The target is an aminoglycoside phosphotransferase domain-containing protein from Actinomycetes.

Target sequence: MSRLGGGNDAGASRVGGTVRRPVREWTPSVHELLRHLESKGFEGAPRVLGVDAEGREVLTYLEGDTMGDAAVWPGWSRTDATLVQVAEWTRAFHEAVADFVPSPGARWRTGVPWTPGTVVVHNDATPFNAAWHEGRLTGFFDWDFAGPATIGSDVAWMAHAWVPLYARRVTALEGFTDFDARPARLRLFLDAYGWSGGTDSVIKEIQARMRARAAQIRRYGAGGEGLYGRLLRGGVADDLDEAIRELDDFPR

Starting minibinder: MDDSDSSDKLYRKARSAYKEIKESFYENGDPDFPIDDFDLDDEDRPIFFSFFFKFLFFFLDFLEDLLE

All structures and effects on binding described here come from computation, not from measurement.

The first mutant combines Glu23Leu and Asp61Gly. Binder Glu23, in helix 1, rests against target Ala10, while Asp61, in helix 2, forms salt bridges with target Arg209 and Arg213. Predicted binding is essentially unchanged, so the starting design remains the reference, the best design so far and the basis for further mutation. Leu23 keeps the alanine contact and Gly61 loses the bridges, which appear dispensable in this setting.

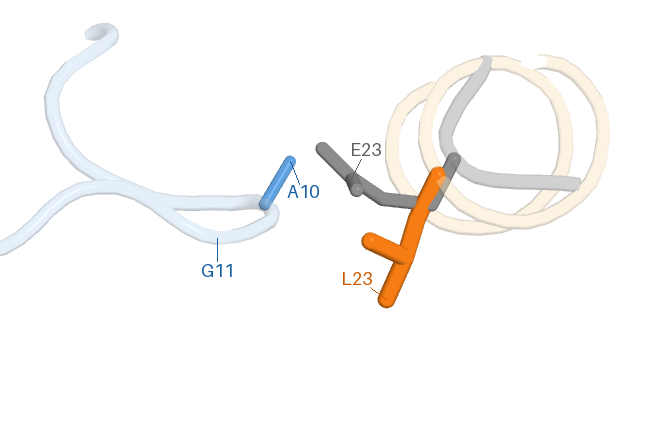
Glu23Leu beside target Ala10 and Gly11, with the old side chain gray, the new one orange and target residues blue. The close-ups each come from a single predicted structure, whose polar contacts are dashed; the description keeps to bonds found in a majority of the models.

Arg12Glu, Arg15Tyr and Phe59Tyr replace residues that touch target Asp69, Phe128 and Phe145, respectively. This mutant is predicted to bind far more weakly and cannot be placed reliably on the target. Removing positive charges and adding a carboxylate near Asp69 may be responsible, although no mutation is isolated.

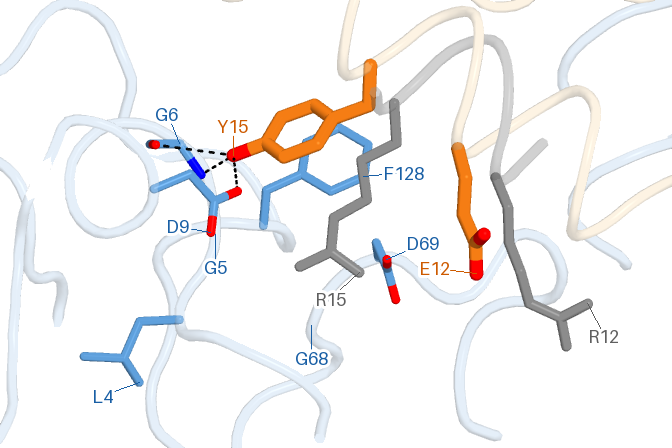
Arg15Tyr and Arg12Glu near target Asp9, Asp69 and Phe128.

Glu27Asp shortens a side chain that grazes target Arg24, and Asp37Glu lengthens a loop residue paired with target Arg230. Predicted binding stays about the same. Asp27 makes no lasting contact, while Glu37 lies against Arg230 and pairs with target Arg233, apparently trading one salt bridge for another.

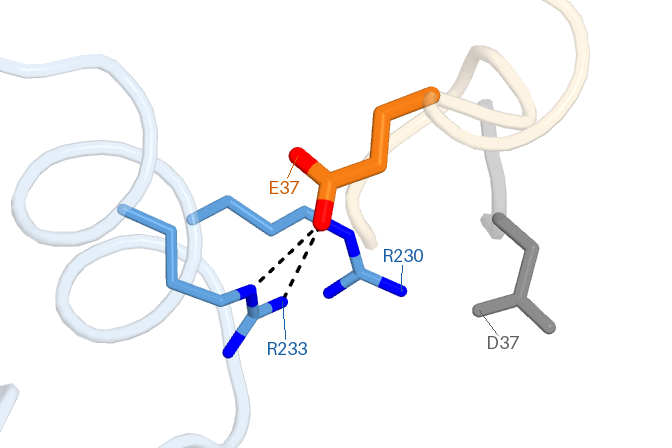
Asp37Glu with target Arg230 and Arg233, the old binder superimposed on the new pose.

Tyr11Phe removes a hydroxyl from a ring lying on target Asp69, Ala70 and Ala71. It comes with Ser50Pro, at a helix 2 serine that touches target Val170 and hydrogen-bonds to Arg169 and Asp239. The mutant is predicted to bind more tightly and becomes the reference. Phe11 keeps its neighbors and adds target Phe128, while Pro50 gives up the hydrogen bonds and sits against target Val170 and Leu173. Added nonpolar contact at either site could explain the gain.

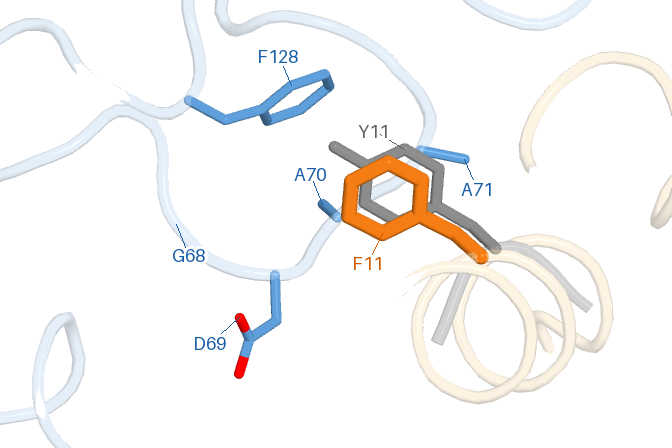
Tyr11Phe among target Asp69, Ala70, Ala71 and Phe128.

Ser7Ile, Tyr26Asp and Ile35Val alter a serine that brushes target Ala71, a tyrosine against target Trp26 and a loop isoleucine against target Arg230. Tighter binding is predicted, and all three mutations enter the reference. Ile7 reaches target Leu173, Asp26 pairs with target Arg24 and Arg109, and Val35 adds a backbone hydrogen bond to Arg230. An acid plausibly suits the arginines around position 26, but the credit cannot be divided.

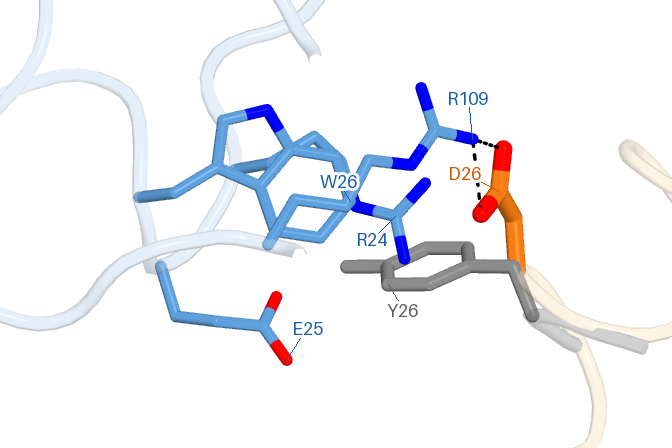
Tyr26Asp near target Arg24, Trp26 and Arg109.

The next mutant carries Glu23Leu, Val35Ile and Leu60Phe. In the reference, Glu23 grazes target Ala10, Val35 holds target Arg230, and Leu60 touches target Tyr228 and makes a backbone hydrogen bond to Gln216. The combination is predicted to bind more weakly and is dropped. Phe60 spreads across target Arg213, Leu227, Tyr228 and Leu231, and Leu23 meets target Thr110, but Ile35 leaves Arg230 and binder Asp26 loses target Arg109. These losses may outweigh the larger ring's contacts.

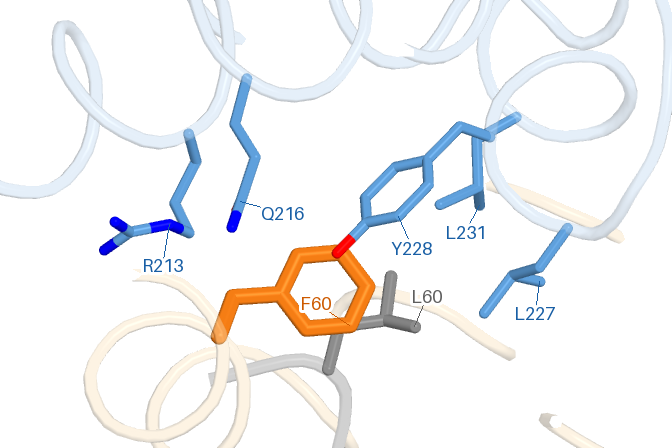
Leu60Phe among target Arg213, Gln216, Leu227, Tyr228 and Leu231.

Phe38Ile replaces a loop ring resting on target Arg230, and Asp61Glu extends an acid paired with target Arg213. With both, the design is predicted to bind more tightly and becomes the reference. Ile38 has no stable contact, whereas Glu61 bridges target Arg209 as well as Arg213, and binder Asp36 regains a salt bridge to Arg230. Glutamate's longer reach may help, but the earlier tolerance of Gly61 suggests that the loop change could matter too.

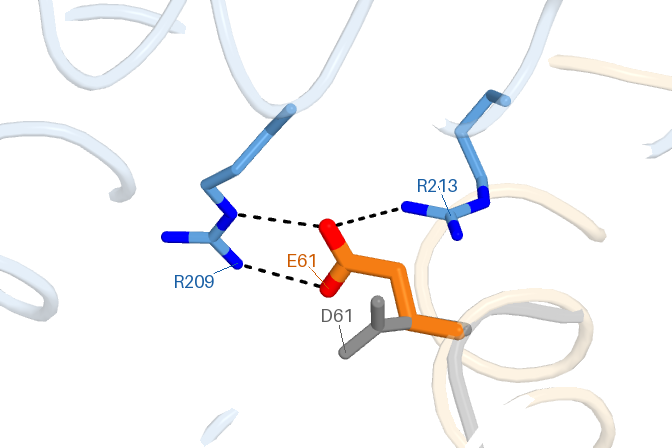
Asp61Glu with target Arg209 and Arg213.

Pro46Arg and Asp65Arg lie toward opposite ends of helix 2, where Pro46 makes a backbone hydrogen bond to target Arg169 and Asp65 skims target Val112. Predicted binding hardly moves, and the reference stands. Arg65 settles on Val112, and Arg46 keeps the hydrogen bond while lying against Arg169, where like charges may offset the added contact.

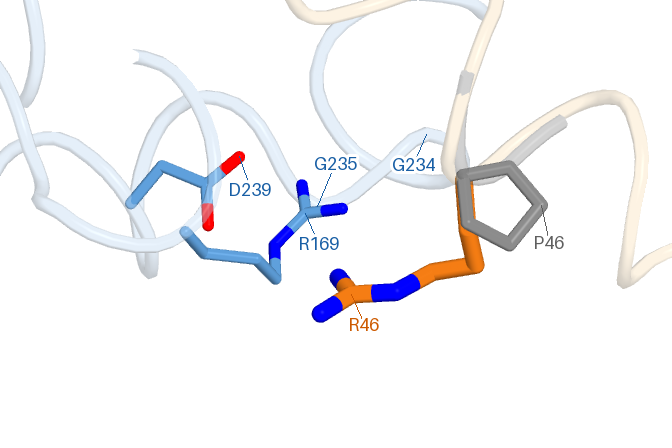
Pro46Arg near target Arg169, Gly234 and Asp239.

Lys22Gln, Glu27Asp and Arg45Glu are made together. Lys22 pairs with target Asp9 and touches Phe145 and the similarly charged Arg109; the other two positions have no regular partner. The mutant is predicted to bind about as tightly as the reference and is not retained. Gln22 makes only glancing contact and both new acids remain free, so relief of repulsion may balance the lost salt bridge.

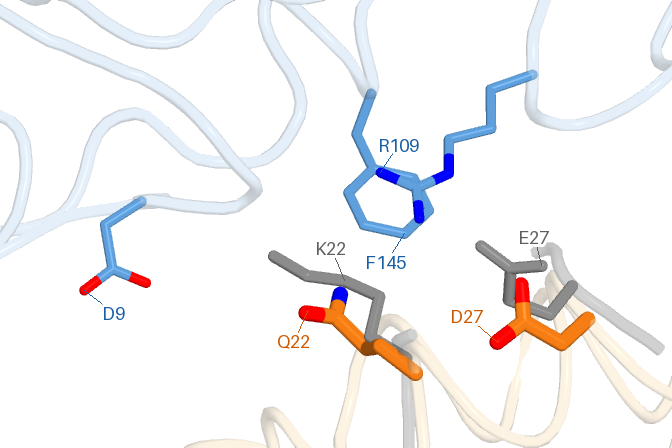
Lys22Gln and Glu27Asp with target Asp9, Arg109 and Phe145.

Tyr18Thr, Lys22Tyr and Glu23Trp change the same lysine, a tyrosine that grazes target Phe145, and a glutamate hydrogen-bonded to the backbone of target Ala10. Much weaker binding is predicted, with no dependable binding geometry. Other substitutions at 22 and 23 are tolerated, so adjacent bulky rings or the loss of Tyr18 may be the cause.

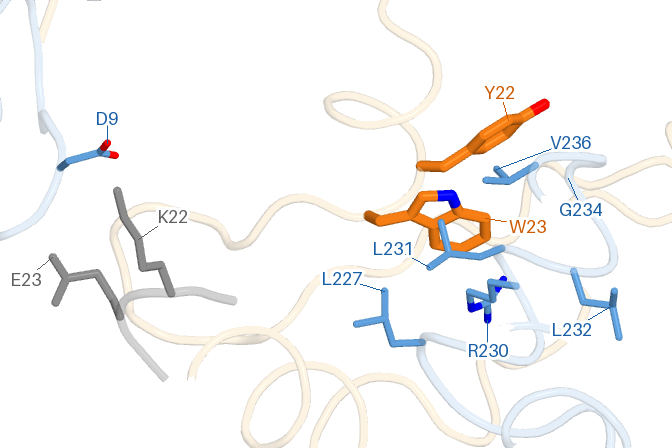
Lys22Tyr and Glu23Trp, overlaid on the earlier design's pose, with target Asp9, Leu227, Arg230 and Leu231.

Glu27Asp and Arg45Glu are then tested without Lys22Gln, changing only residues that lack steady contacts. Predicted binding is again level with the reference, which is kept. Glu45 now pairs with target Arg230, but binder Asp36 loses that same partner, suggesting an exchange with no net benefit.

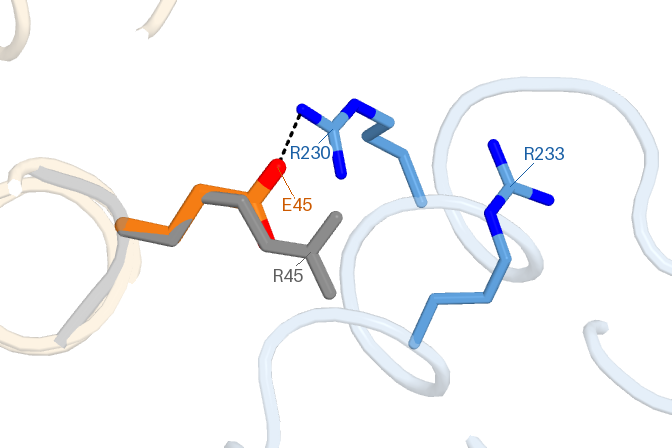
Arg45Glu with target Arg230 and Arg233.

Lys22Gln is next paired with Pro46Arg, altering the lysine bridged to target Asp9 and the proline whose backbone bonds to target Arg169. No appreciable change in binding is predicted, and neither mutation is kept. Arg46 preserves the backbone bond, and binder Lys19 takes over Asp9, which may compensate for Gln22.

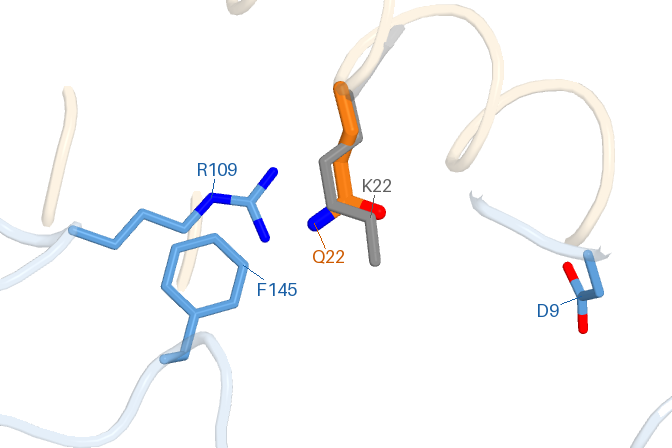
Lys22Gln near target Asp9, Arg109 and Phe145.

Another mutant combines Asp8Leu, Phe53Ile and Lys54Ser. Asp8 hydrogen-bonds to the backbone of target Ala71, Phe53 sits among target Arg213, Ile217, Val236 and Leu240, and Lys54 hydrogen-bonds to target Tyr166 and pairs with Glu174. The design is predicted to bind far more weakly, and no reliable complex emerges. A smaller hydrophobic side chain and the loss of polar partners probably remove important anchors, though their separate contributions are unknown.

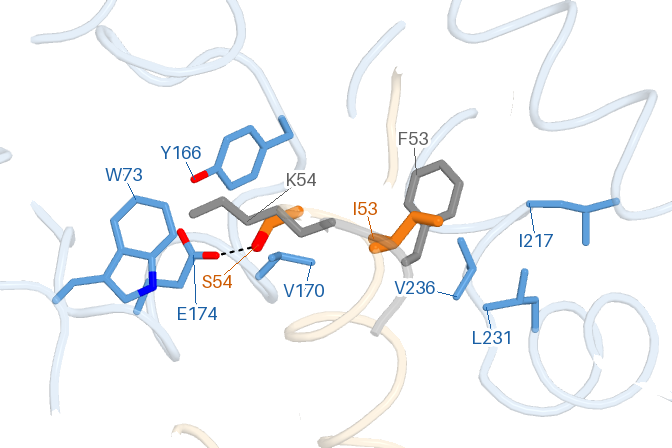
Lys54Ser and Phe53Ile among target Tyr166, Glu174, Ile217 and Val236.

Arg15Lys changes the salt-bridge partner of target Asp69, while Pro46Arg revisits the backbone contact with target Arg169. Predicted binding is comparable, leaving the reference in place. Both interactions survive, consistent with either positive side chain serving at position 15.

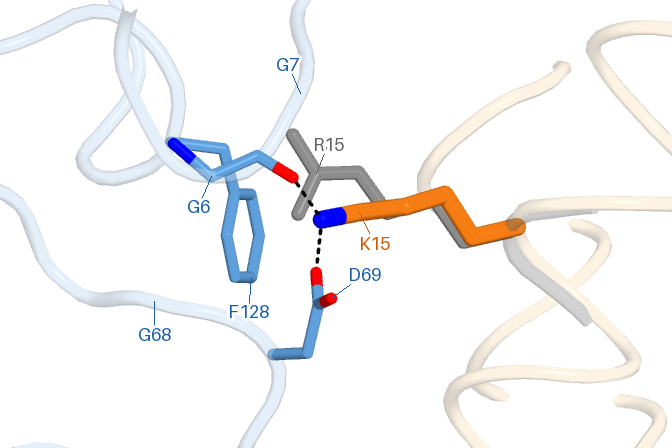
Arg15Lys near target Asp69 and Phe128.

Ile47Met, Phe59Gln and Leu63Ile all fall in helix 2. Phe59 lies against target Phe145, whereas Ile47 only brushes target Leu173, and Leu63 target Gln216 and Tyr228. This mutant is predicted to bind much more weakly. Met47 meets Leu173, Ile63 remains peripheral and Gln59 still touches Phe145, but binder Arg15 loses target Asp69 and Leu60 loses target Ile217. A polar amide in place of aromatic contact is a plausible cause, although it is not tested alone.

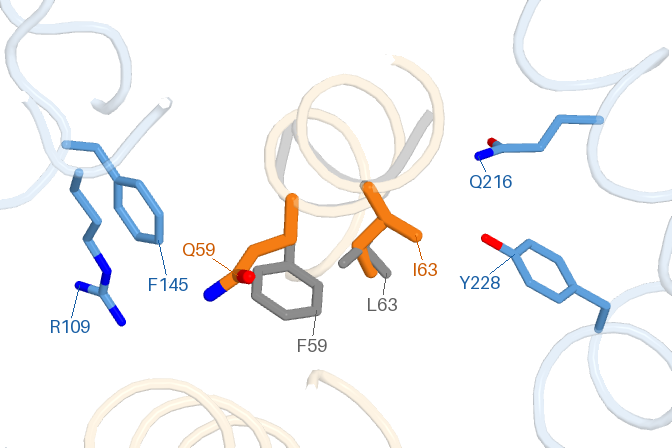
Phe59Gln and Leu63Ile with target Arg109, Phe145, Gln216 and Tyr228.

Glu23Leu, Pro50Asp and Phe52Trp affect contacts with target Ala10, Val170, and the Leu227 and Leu231 pair, respectively. Far weaker binding is predicted. Asp50 pairs with target Arg169 but approaches the like charge of Asp239, Trp52 retains only Leu227, and Leu23 leaves Ala10. Because Glu23Leu is tolerated in the first mutant, the charge at 50 or the bulk at 52 seems the likelier cause.

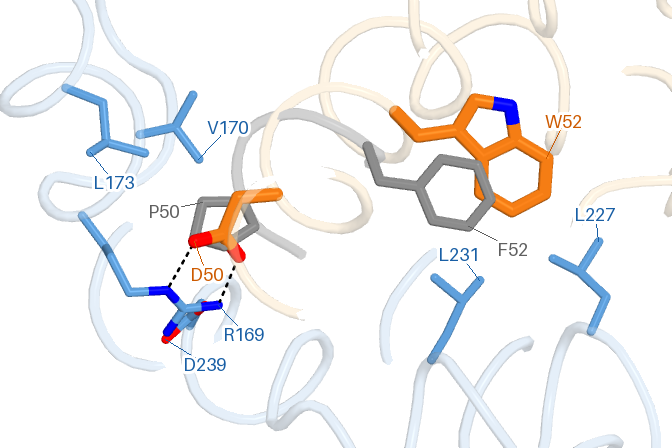
Pro50Asp and Phe52Trp among target Arg169, Val170, Leu227, Leu231 and Asp239.

Arg45Glu, at a position without a steady partner, is combined with Phe52Leu, which shrinks the side chain on target Leu227 and Leu231. The mutant is predicted to bind about equally well and does not replace the reference. Leu52 only grazes Leu227, but binder Leu56 now covers that residue and Glu45 bridges target Arg230 and Arg233, possibly making up the difference.

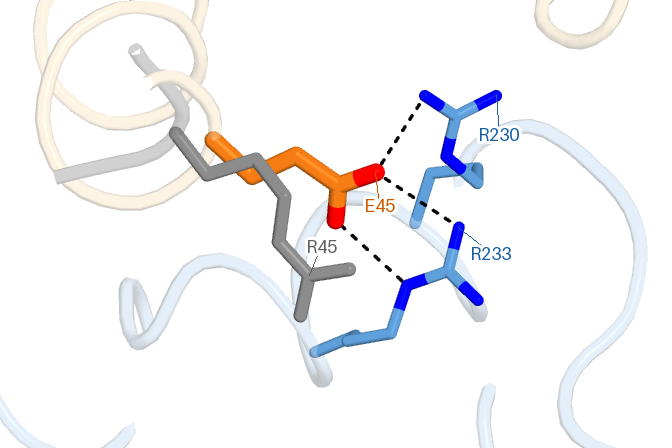
Arg45Glu beside target Arg230 and Arg233.

The best design overall carries Ser7Ile, Tyr11Phe, Tyr26Asp, Ile35Val, Phe38Ile, Ser50Pro and Asp61Glu. It has a confidently modelled interface and is predicted to bind far more tightly than the starting design.

Final sequence: MDDSDSIDKLFRKARSAYKEIKESFDENGDPDFPVDDIDLDDEDRPIFFPFFFKFLFFFLEFLEDLLE

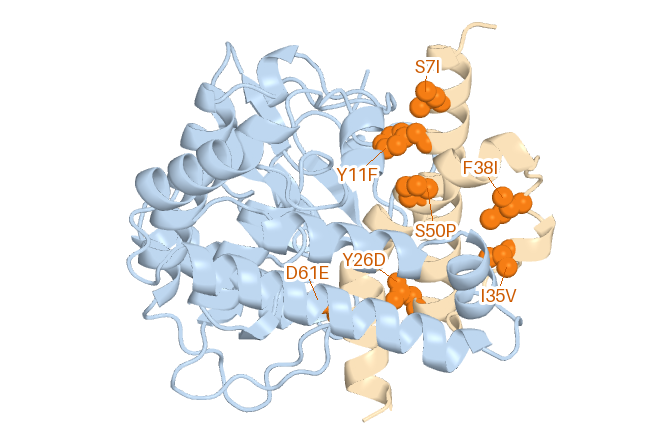
The whole final complex, with the target pale blue, the binder pale orange and side chains that differ from the start as orange spheres.

For this target, the predictions favor a binder with an aromatic, hydrophobic face on helix 2. Phe49 and Phe52 cover target Leu231, Phe53 fits among target Ile217, Val236 and Leu240, Phe57 and Phe58 meet target Trp157, and Phe59 and Phe62 meet target Phe145. The favored combinations add nonpolar residues, with Phe11 by target Phe128 and Pro50 on target Val170.

Around this core, the predictions favor complementary polar groups: Asp8 at the backbone of target Ala71, positive residues at 15 and 54 for target Asp69 and Glu174, and acids at 26, 36 and 61 for target Arg109, Arg230, and the Arg209 and Arg213 pair. Exchanging one peripheral salt bridge for another brings no predicted gain. The changes to avoid, each seen only alongside other mutations, are removing the positive charges at 12 and 15, crowding 22 and 23 with large rings, stripping the anchors at 8, 53 and 54, making 59 more polar, placing an acid at 50, and enlarging 52 or 60.